Target, an Asp23/Gls24 family envelope stress response protein from Eubacteriales: MAQKNQYNAYTIYDDHTTGTVQIADEVAATIVALAATEVEGVASLGGNITHEKAARAGARALAKGVKAEITEGVISVRLIIIMKYGYNIPETTIKVQEKVKSALETMIGLEVAEVNVSVADVALDNDK

Starting design, a 77-residue minibinder: SKEEQIKIIMNLLTNLAMKFLRAAGKLEKAEERFEEAGSEEAKEEAREEIEELKEEEKELLEDFREALRELKEVEAQ

Here is the predicted structure of the unmutated complex.
């Protein structure tokens, strides 16, 4: 049950950078992946990107779980996460939104319009 | 080449981001220890760690922003 929220998946920005890959978008996606996978309760991003893999993932791999679009100094983020078993989904989702927003604002100085987090799956409790 | 320079700078940015986020996590925990400290000695130890981590964060952020500026310049070539 999504909150009625201003941070929602329903506001897909047109990829106004269509036709060219923007380096700022790639940097933002990397930051998002690192910040999101640091949150306890997140097993990986879509595309099986764990925190350790995010550090060395290329743009193509990250695109499976992160889309970041920057327009006029404002960024919108879409994330797909896989939850760890036993964690509260709404609580973890809020922590992901907070961590990602803080990282983007602090590191690259962008205003964050939204961080949309979709939970695609919950990992089983035997992930080792 | 341009692509090689971009790859090198992207690797640097990723490394700096990882270090920054790790330091931020350590700072958060040090702030918790300061709040929960039961003695003046424990408070002072946590405070010293907080100051060291804030300096580390500042240096990492400066390096990150400089690398990001370099990336933009290389891309524009």
């Amino acid at each position: 049950m999504a909150q009625k929220n201003q941070y929602n998946a329903y506001t897909i920005y047109d990829d106004h950078t269509t036709g060219t890959v923007q380096i700022a978008d790639e940097v933002a996606a990397t930051i998002v992946a690192l910040a999101a996978t640091e949150v306890e309760g997140v097993a990986s991003l879509g595309g099986n990107i764990t925190h350790e893999k995010a550090a060395r993932a290329g743009a193509r791999a990250l695109a499976k779980g992160v889309k970041a679009e920057i327009t006029e100094g404002v960024i919108s983020v879409r994330l797909i996460i896989i939850m760890k078993y036993g964690y509260n989904i709404p609580e973890t989702t809020i922590k992901v939104q907070e961590k990602v927003k803080s990282a983007l604002e602090t590191m690259i100085g962008l205003e964050v319009a939204e961080v949309n987090v979709s939970v695609a799956d919950v990992a089983l409790d035997n992930d080792k | 080449s341009k692509e090689e320079q971009i790859k090198i700078i992207m690797n640097l940015l990723t490394n700096l981001a990882m270090k920054f986020l790790r330091a931020a996590g350590k700072l958060e925990k040090a702030e918790e220890r300061f709040e929960e400290a039961g003695s003046e000695e424990a408070k002072e130890e946590a405070r010293e760690e907080i100051e060291e981590l804030k300096e580390e964060e500042k240096e990492l952020l400066e390096d990150f922003r400089e690398a990001l500026r370099e990336l933009k310049e290389v891309e524009a070539q």

The site was a helical, largely nonpolar surface that included target I23, V27, I31, L34, A35, T106 and M107. The binder covered it with M10, T14, A17, M18, F20 and L21 from helix 1, and L61, F64, R65, L71 and E75 from helix 2. All structures and binding outcomes were computed, not measured.

Each step was made on the best design so far, called the template, and compared with it. Residues belong to the binder unless marked as the target's.

## Step 1: T14A/L21Q/R65K

T14A/L21Q/R65K brought a decline in predicted affinity. T14 had rested against target T30 and A55, L21 against target L34 and A35, and R65 had hydrogen-bonded to the backbone of target T106. The variant could not be placed reliably. A polar glutamine on a nonpolar patch was one plausible cause, but it was not tested alone.

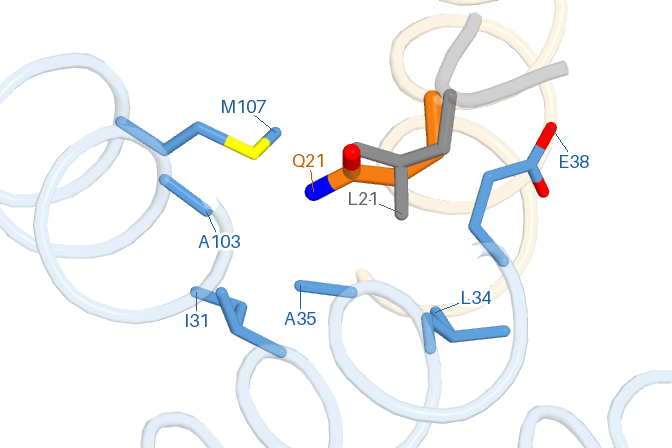
L21Q, with the old side chain in gray, the new one in orange, and target residues including L34 and A35 in blue. In every panel, a dashed line is a polar contact in that particular model; the description keeps to bonds found in a majority of the models.

## Step 2: I6M/E28Q/R65F

I6M/E28Q/R65F was flagged for a predicted affinity loss. On helix 1, I6 had made no lasting contact and E28 had only grazed target K99. Phenylalanine at 65 could offer no side-chain hydrogen bond to target T106, although without a dependable model of the complex the cause stayed open.

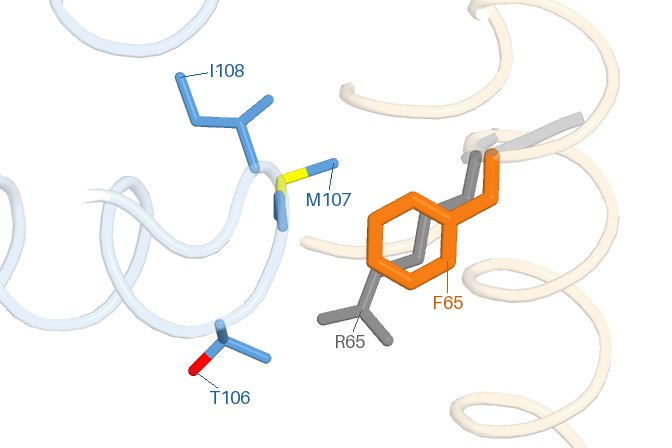
R65F, overlaid on the template's pose, beside target T106, M107 and I108.

## Step 3: L61F

When L61F was introduced, predicted binding fell sharply. L61 had nestled against target T106 and M107, and the variant had no clear binding position. Both side chains are hydrophobic, so the rigid ring's size or shape was probably the difficulty.

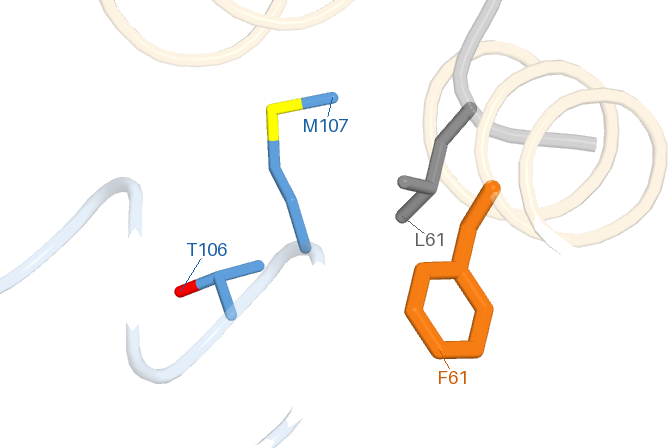
L61F beside target T106 and M107.

## Step 4: M10Q/M18I/F20M

According to the prediction, M10Q/M18I/F20M made the binder much worse at holding the target. M10 had lain against target E26 and V27, M18 against target L34 and A55, and F20 against target T106 and M107. With packing altered along helix 1 and no trustworthy complex to inspect, no single substitution could be blamed.

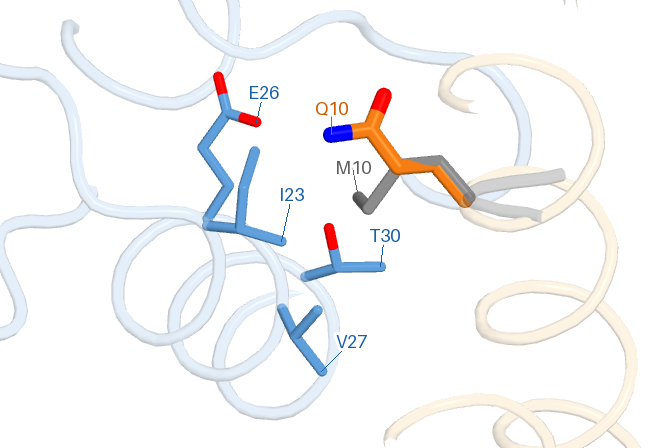
M10Q, overlaid on the template's pose, beside target I23, E26, V27 and T30.

## Step 5: L21A

The computed effect of L21A on binding was strongly negative. Leucine had reached target L34 and A35, and the shortened variant could not be positioned with confidence. Alanine keeps only a methyl group, so the result suggested that the interface depended on nonpolar bulk here.

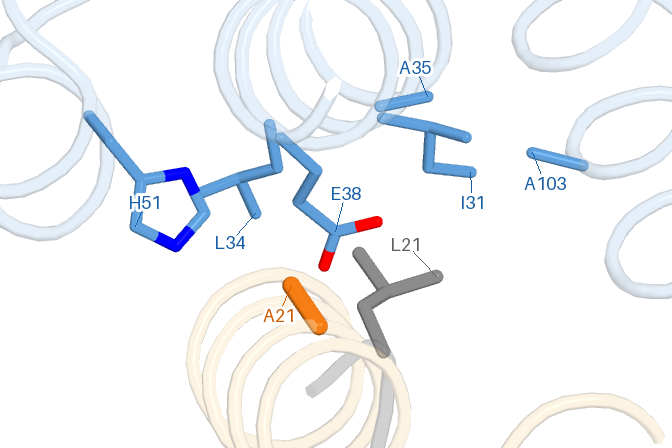
L21A among target I31, L34, A35 and A103.

## Step 6: M18Q/E28Q/F64R

Predicted affinity dropped far below the template's with M18Q/E28Q/F64R. M18 had covered target L34 and A55, F64 had covered target I31 and M107, and E28 had been peripheral. No reliable pose emerged. Burying polar or charged groups against such hydrophobic partners is costly, which may explain the loss.

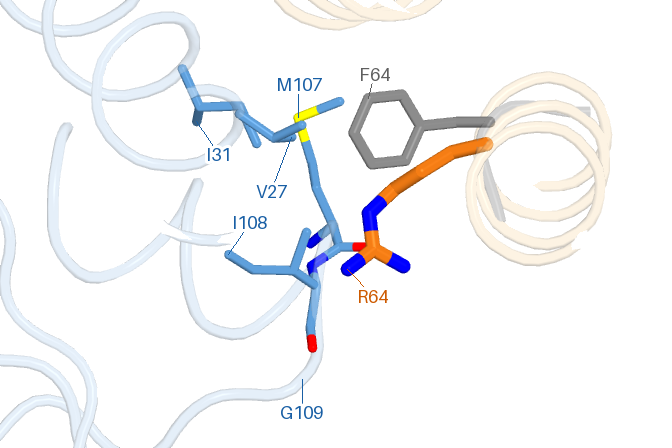
F64R, overlaid on the template's pose, near target I31, M107 and I108.

## Step 7: R65Q

R65Q was flagged for a predicted affinity gain and was carried forward. Glutamine kept the hydrogen bond to the backbone of target T106, using a shorter, neutral side chain. Elsewhere, I6 settled against target I23 while A17 eased away from target M107. These small changes did not clearly explain the gain, but the positive charge was apparently unnecessary.

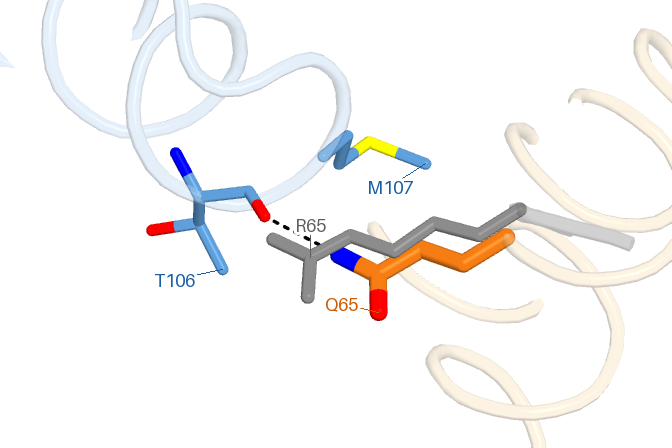
R65Q beside target T106 and M107.

## Step 8: A17Q

When A17Q entered the new template, modelled binding declined steeply. A17 had sat just within reach of target I31, L34 and M107, and the variant had no well-defined pose. Its light contact probably reflected a tight, nonpolar space that could not take a longer, polar side chain.

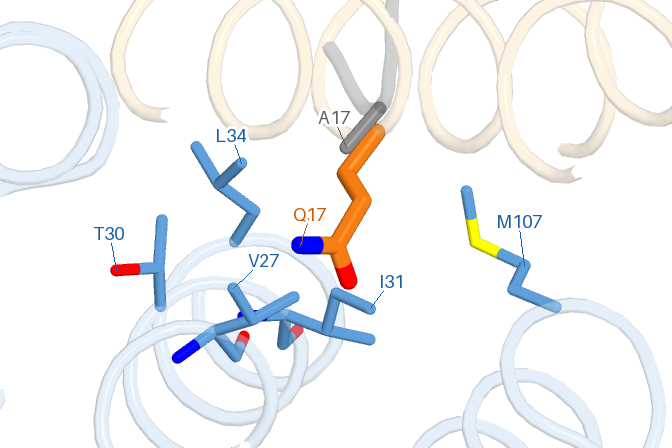
A17Q, overlaid on the template's pose, near target I31, L34 and M107.

## Step 9: G25T

G25T was predicted to make the binder better at holding the target, and it joined the template. Glycine at this helix 1 position had only brushed target K99, whereas threonine formed a hydrogen bond with it. That bond likely helped, and replacing a flexible glycine may also have steadied the helix.

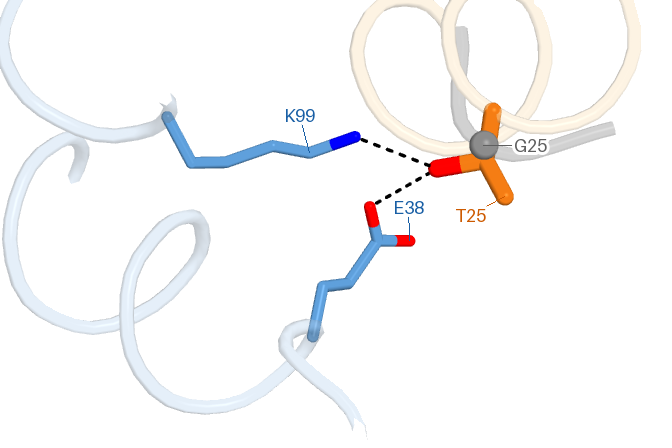
G25T beside target E38 and K99.

## Step 10: F20Y/A24S/E75A

The predicted effect of F20Y/A24S/E75A on binding was positive, and all three were kept. Y20 stayed against target M107 but no longer covered target T106. S24 hydrogen-bonded to target K99, where alanine had lacked a stable partner. A75 gave up most of the contact with target I23, while F64 and L68 both gained packing against target I108. The new bond and the added packing could both have contributed, so the credit could not be divided.

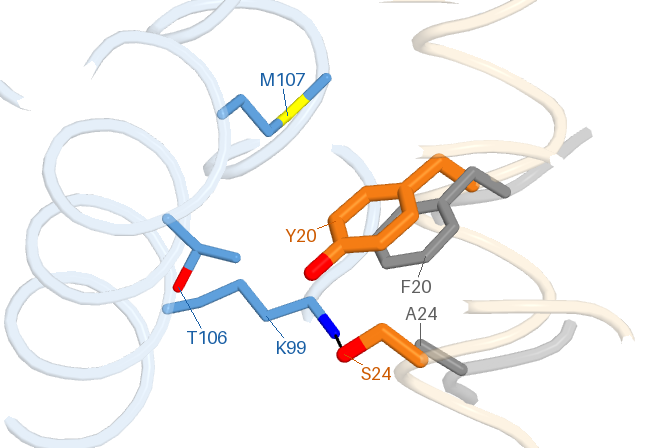
F20Y and A24S with target K99, T106 and M107.

## Step 11: Y20V/L21V/F64N

Y20V/L21V/F64N brought a large decline in computed affinity. V20 still met target M107, but V21 lost target L34 and M107, touching target A35 and E38 instead. N64 traded the ring's packing on target I31, M107 and I108 for a hydrogen bond to the backbone of target M107. A17 regained target M107, and Q65 lost its bond. The smaller side chains probably left too much nonpolar surface uncovered.

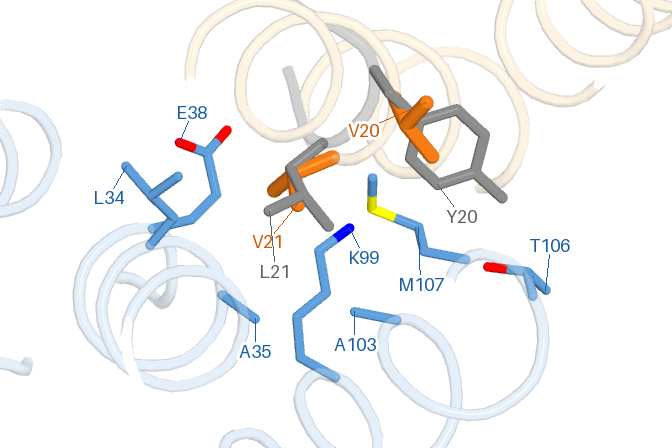
L21V and Y20V with target L34, A35, E38 and M107.

## Step 12: E28Y

The prediction flagged E28Y as an affinity loss. In the template, E28 by now formed a salt bridge with target K99, whereas tyrosine found no lasting partner. S24 also lost its bond to that lysine, which bonded to the backbone of L21 instead. The negative charge may have helped hold the lysine in place.

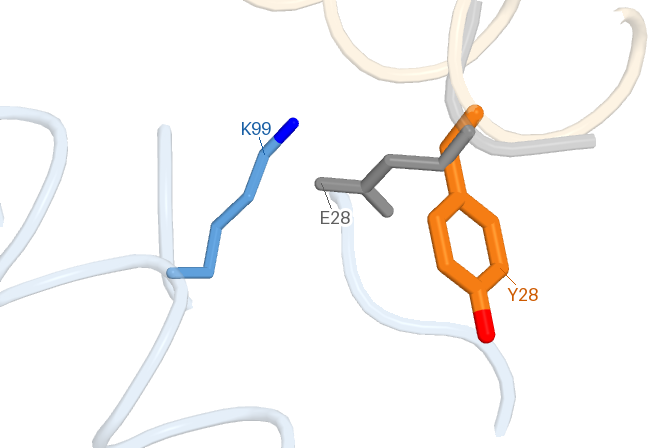
E28Y beside target K99.

## Step 13: L21I/L61R/F64W

With L21I/L61R/F64W introduced, predicted binding weakened greatly. I21 exchanged target M107 for target E38, and R61 kept only target T106. W64 reached target V27 and bonded to the backbone of target M107, but both it and L68 lost target I108. The binder shifted, bringing T25 against target E38 and moving Q65's backbone bond to target M107. The new contacts seemingly could not make up for the disturbed hydrophobic fit.

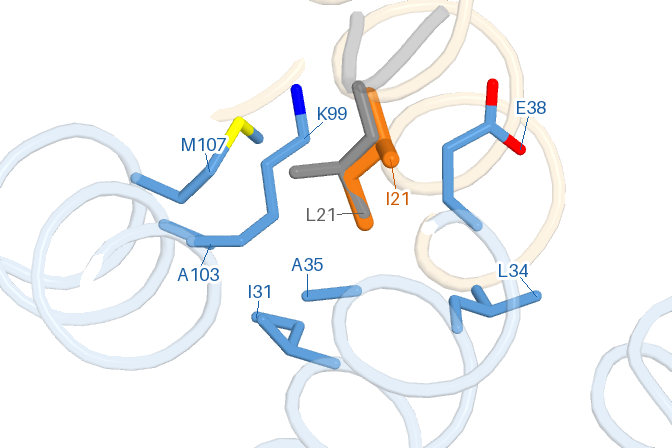
L21I among target L34, A35, E38 and M107.

## Step 14: I8A/M18A/E59P

According to the prediction, I8A/M18A/E59P strengthened the binder's hold, and this variant became the template. A18 retained target L34 but lost target A55, while positions 8 and 59 had no persistent target contact before or after. The contacts did not explain the gain. Proline usually strains a helix, so E59P in helix 2 offered no general lesson.

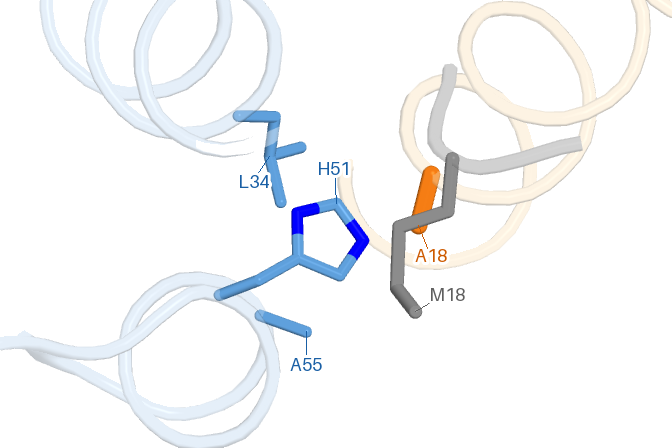
M18A beside target L34, H51 and A55.

## Step 15: M10F/T25A/L61Y

The modelled effect of M10F/T25A/L61Y on binding was negative. F10 kept methionine's partners, target E26 and V27. T25 had by then been hydrogen-bonding to target E38 and K99, whereas A25 merely leaned on the glutamate, and S24 lost its bond too. Y61 replaced leucine's packing with a bond to the backbone of target T106. Q65 switched to the backbone of target M107, and T14 bonded to that of target A55. These bonds apparently did not repay the losses.

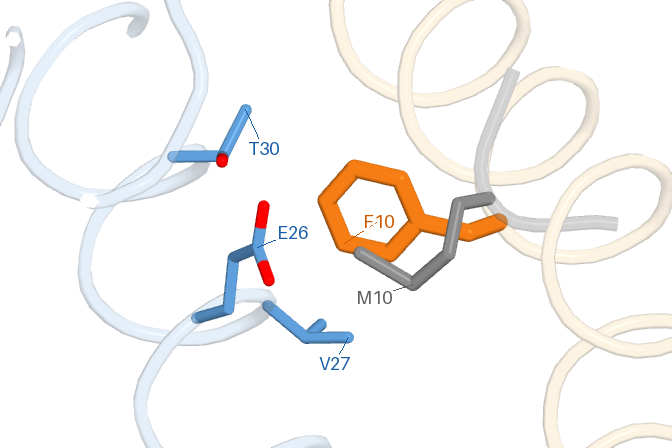
M10F beside target E26, V27 and T30.

## Step 16: K2L/T25Y/A75F

Predicted affinity fell below the template's with K2L/T25Y/A75F. Position 2 stayed out of the interface, and F75 gained contact with target I23. Y25 lay against target E38 without threonine's hydrogen bonds, and S24 again let go of target K99. Disruption of this polar cluster was a plausible cause, though not an isolated one.

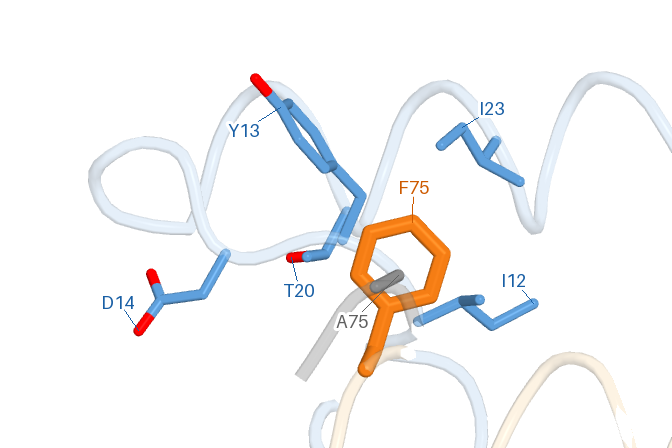
A75F near target Y13, T20 and I23.

## Step 17: L61A

L61A was flagged for a large loss of predicted affinity. Alanine no longer reached target T106 and M107, and F64 lost contact with target I108. Together with L61F, this suggested that the position needed a side chain of about leucine's size and shape.

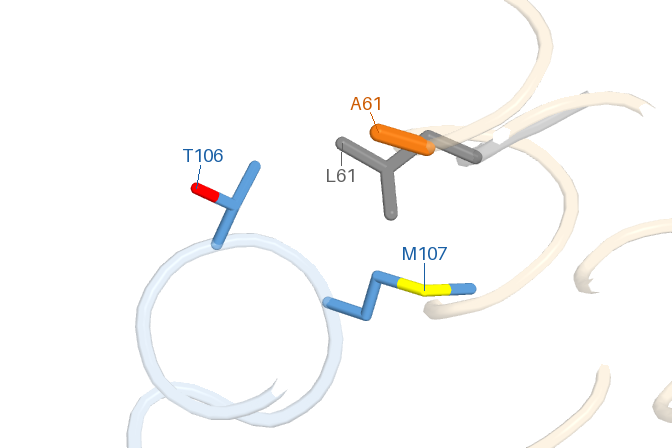
L61A beside target T106 and M107.

## The final design

The best design came from step 14 and carried I8A/M18A/F20Y/A24S/G25T/E59P/R65Q/E75A. It was predicted to bind far better than the start, with a confidently modelled interface.

Final sequence: SKEEQIKAIMNLLTNLAAKYLRASTKLEKAEERFEEAGSEEAKEEAREEIEELKEEEKPLLEDFQEALRELKEVAAQ

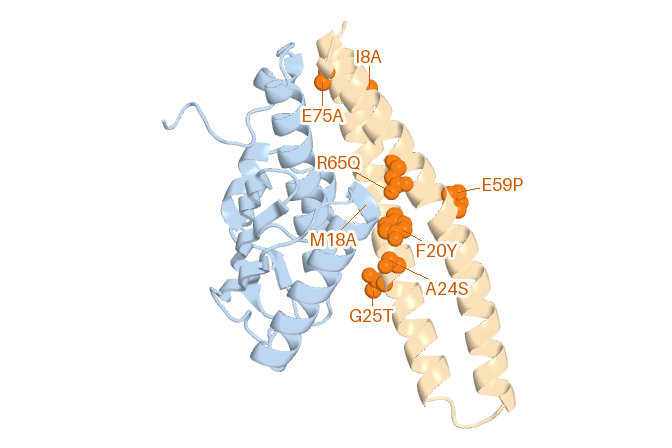
The final complex, with the target in pale blue, the binder in pale orange, and side chains that differ from the start as orange spheres.

## What this target wanted

The predictions favored a closely fitted hydrophobic center: leucine at 21 against target L34, A35 and M107, leucine at 61 against target T106 and M107, and a small alanine at 17. Single substitutions supported each of these choices. F64 covered target I31, M107 and I108, though it was only ever changed in combination. M10, T14, A18, Y20, L68 and L71 completed the packing.

Around that center, the predictions favored matched polar partners. Small hydroxyl side chains at 24 and 25 and a glutamate at 28 gathered around target K99. T25 also bonded to target E38, and R22 formed a salt bridge with that glutamate and a hydrogen bond with target H51. At 65, glutamine was preferred to arginine for bonding to the backbone of target T106.

The predictions disfavored alanine at 21 or 61, phenylalanine at 61, glutamine at 17, and changes that broke up the cluster around target K99. Variants that exchanged central nonpolar packing for new backbone hydrogen bonds were consistently predicted to bind less well.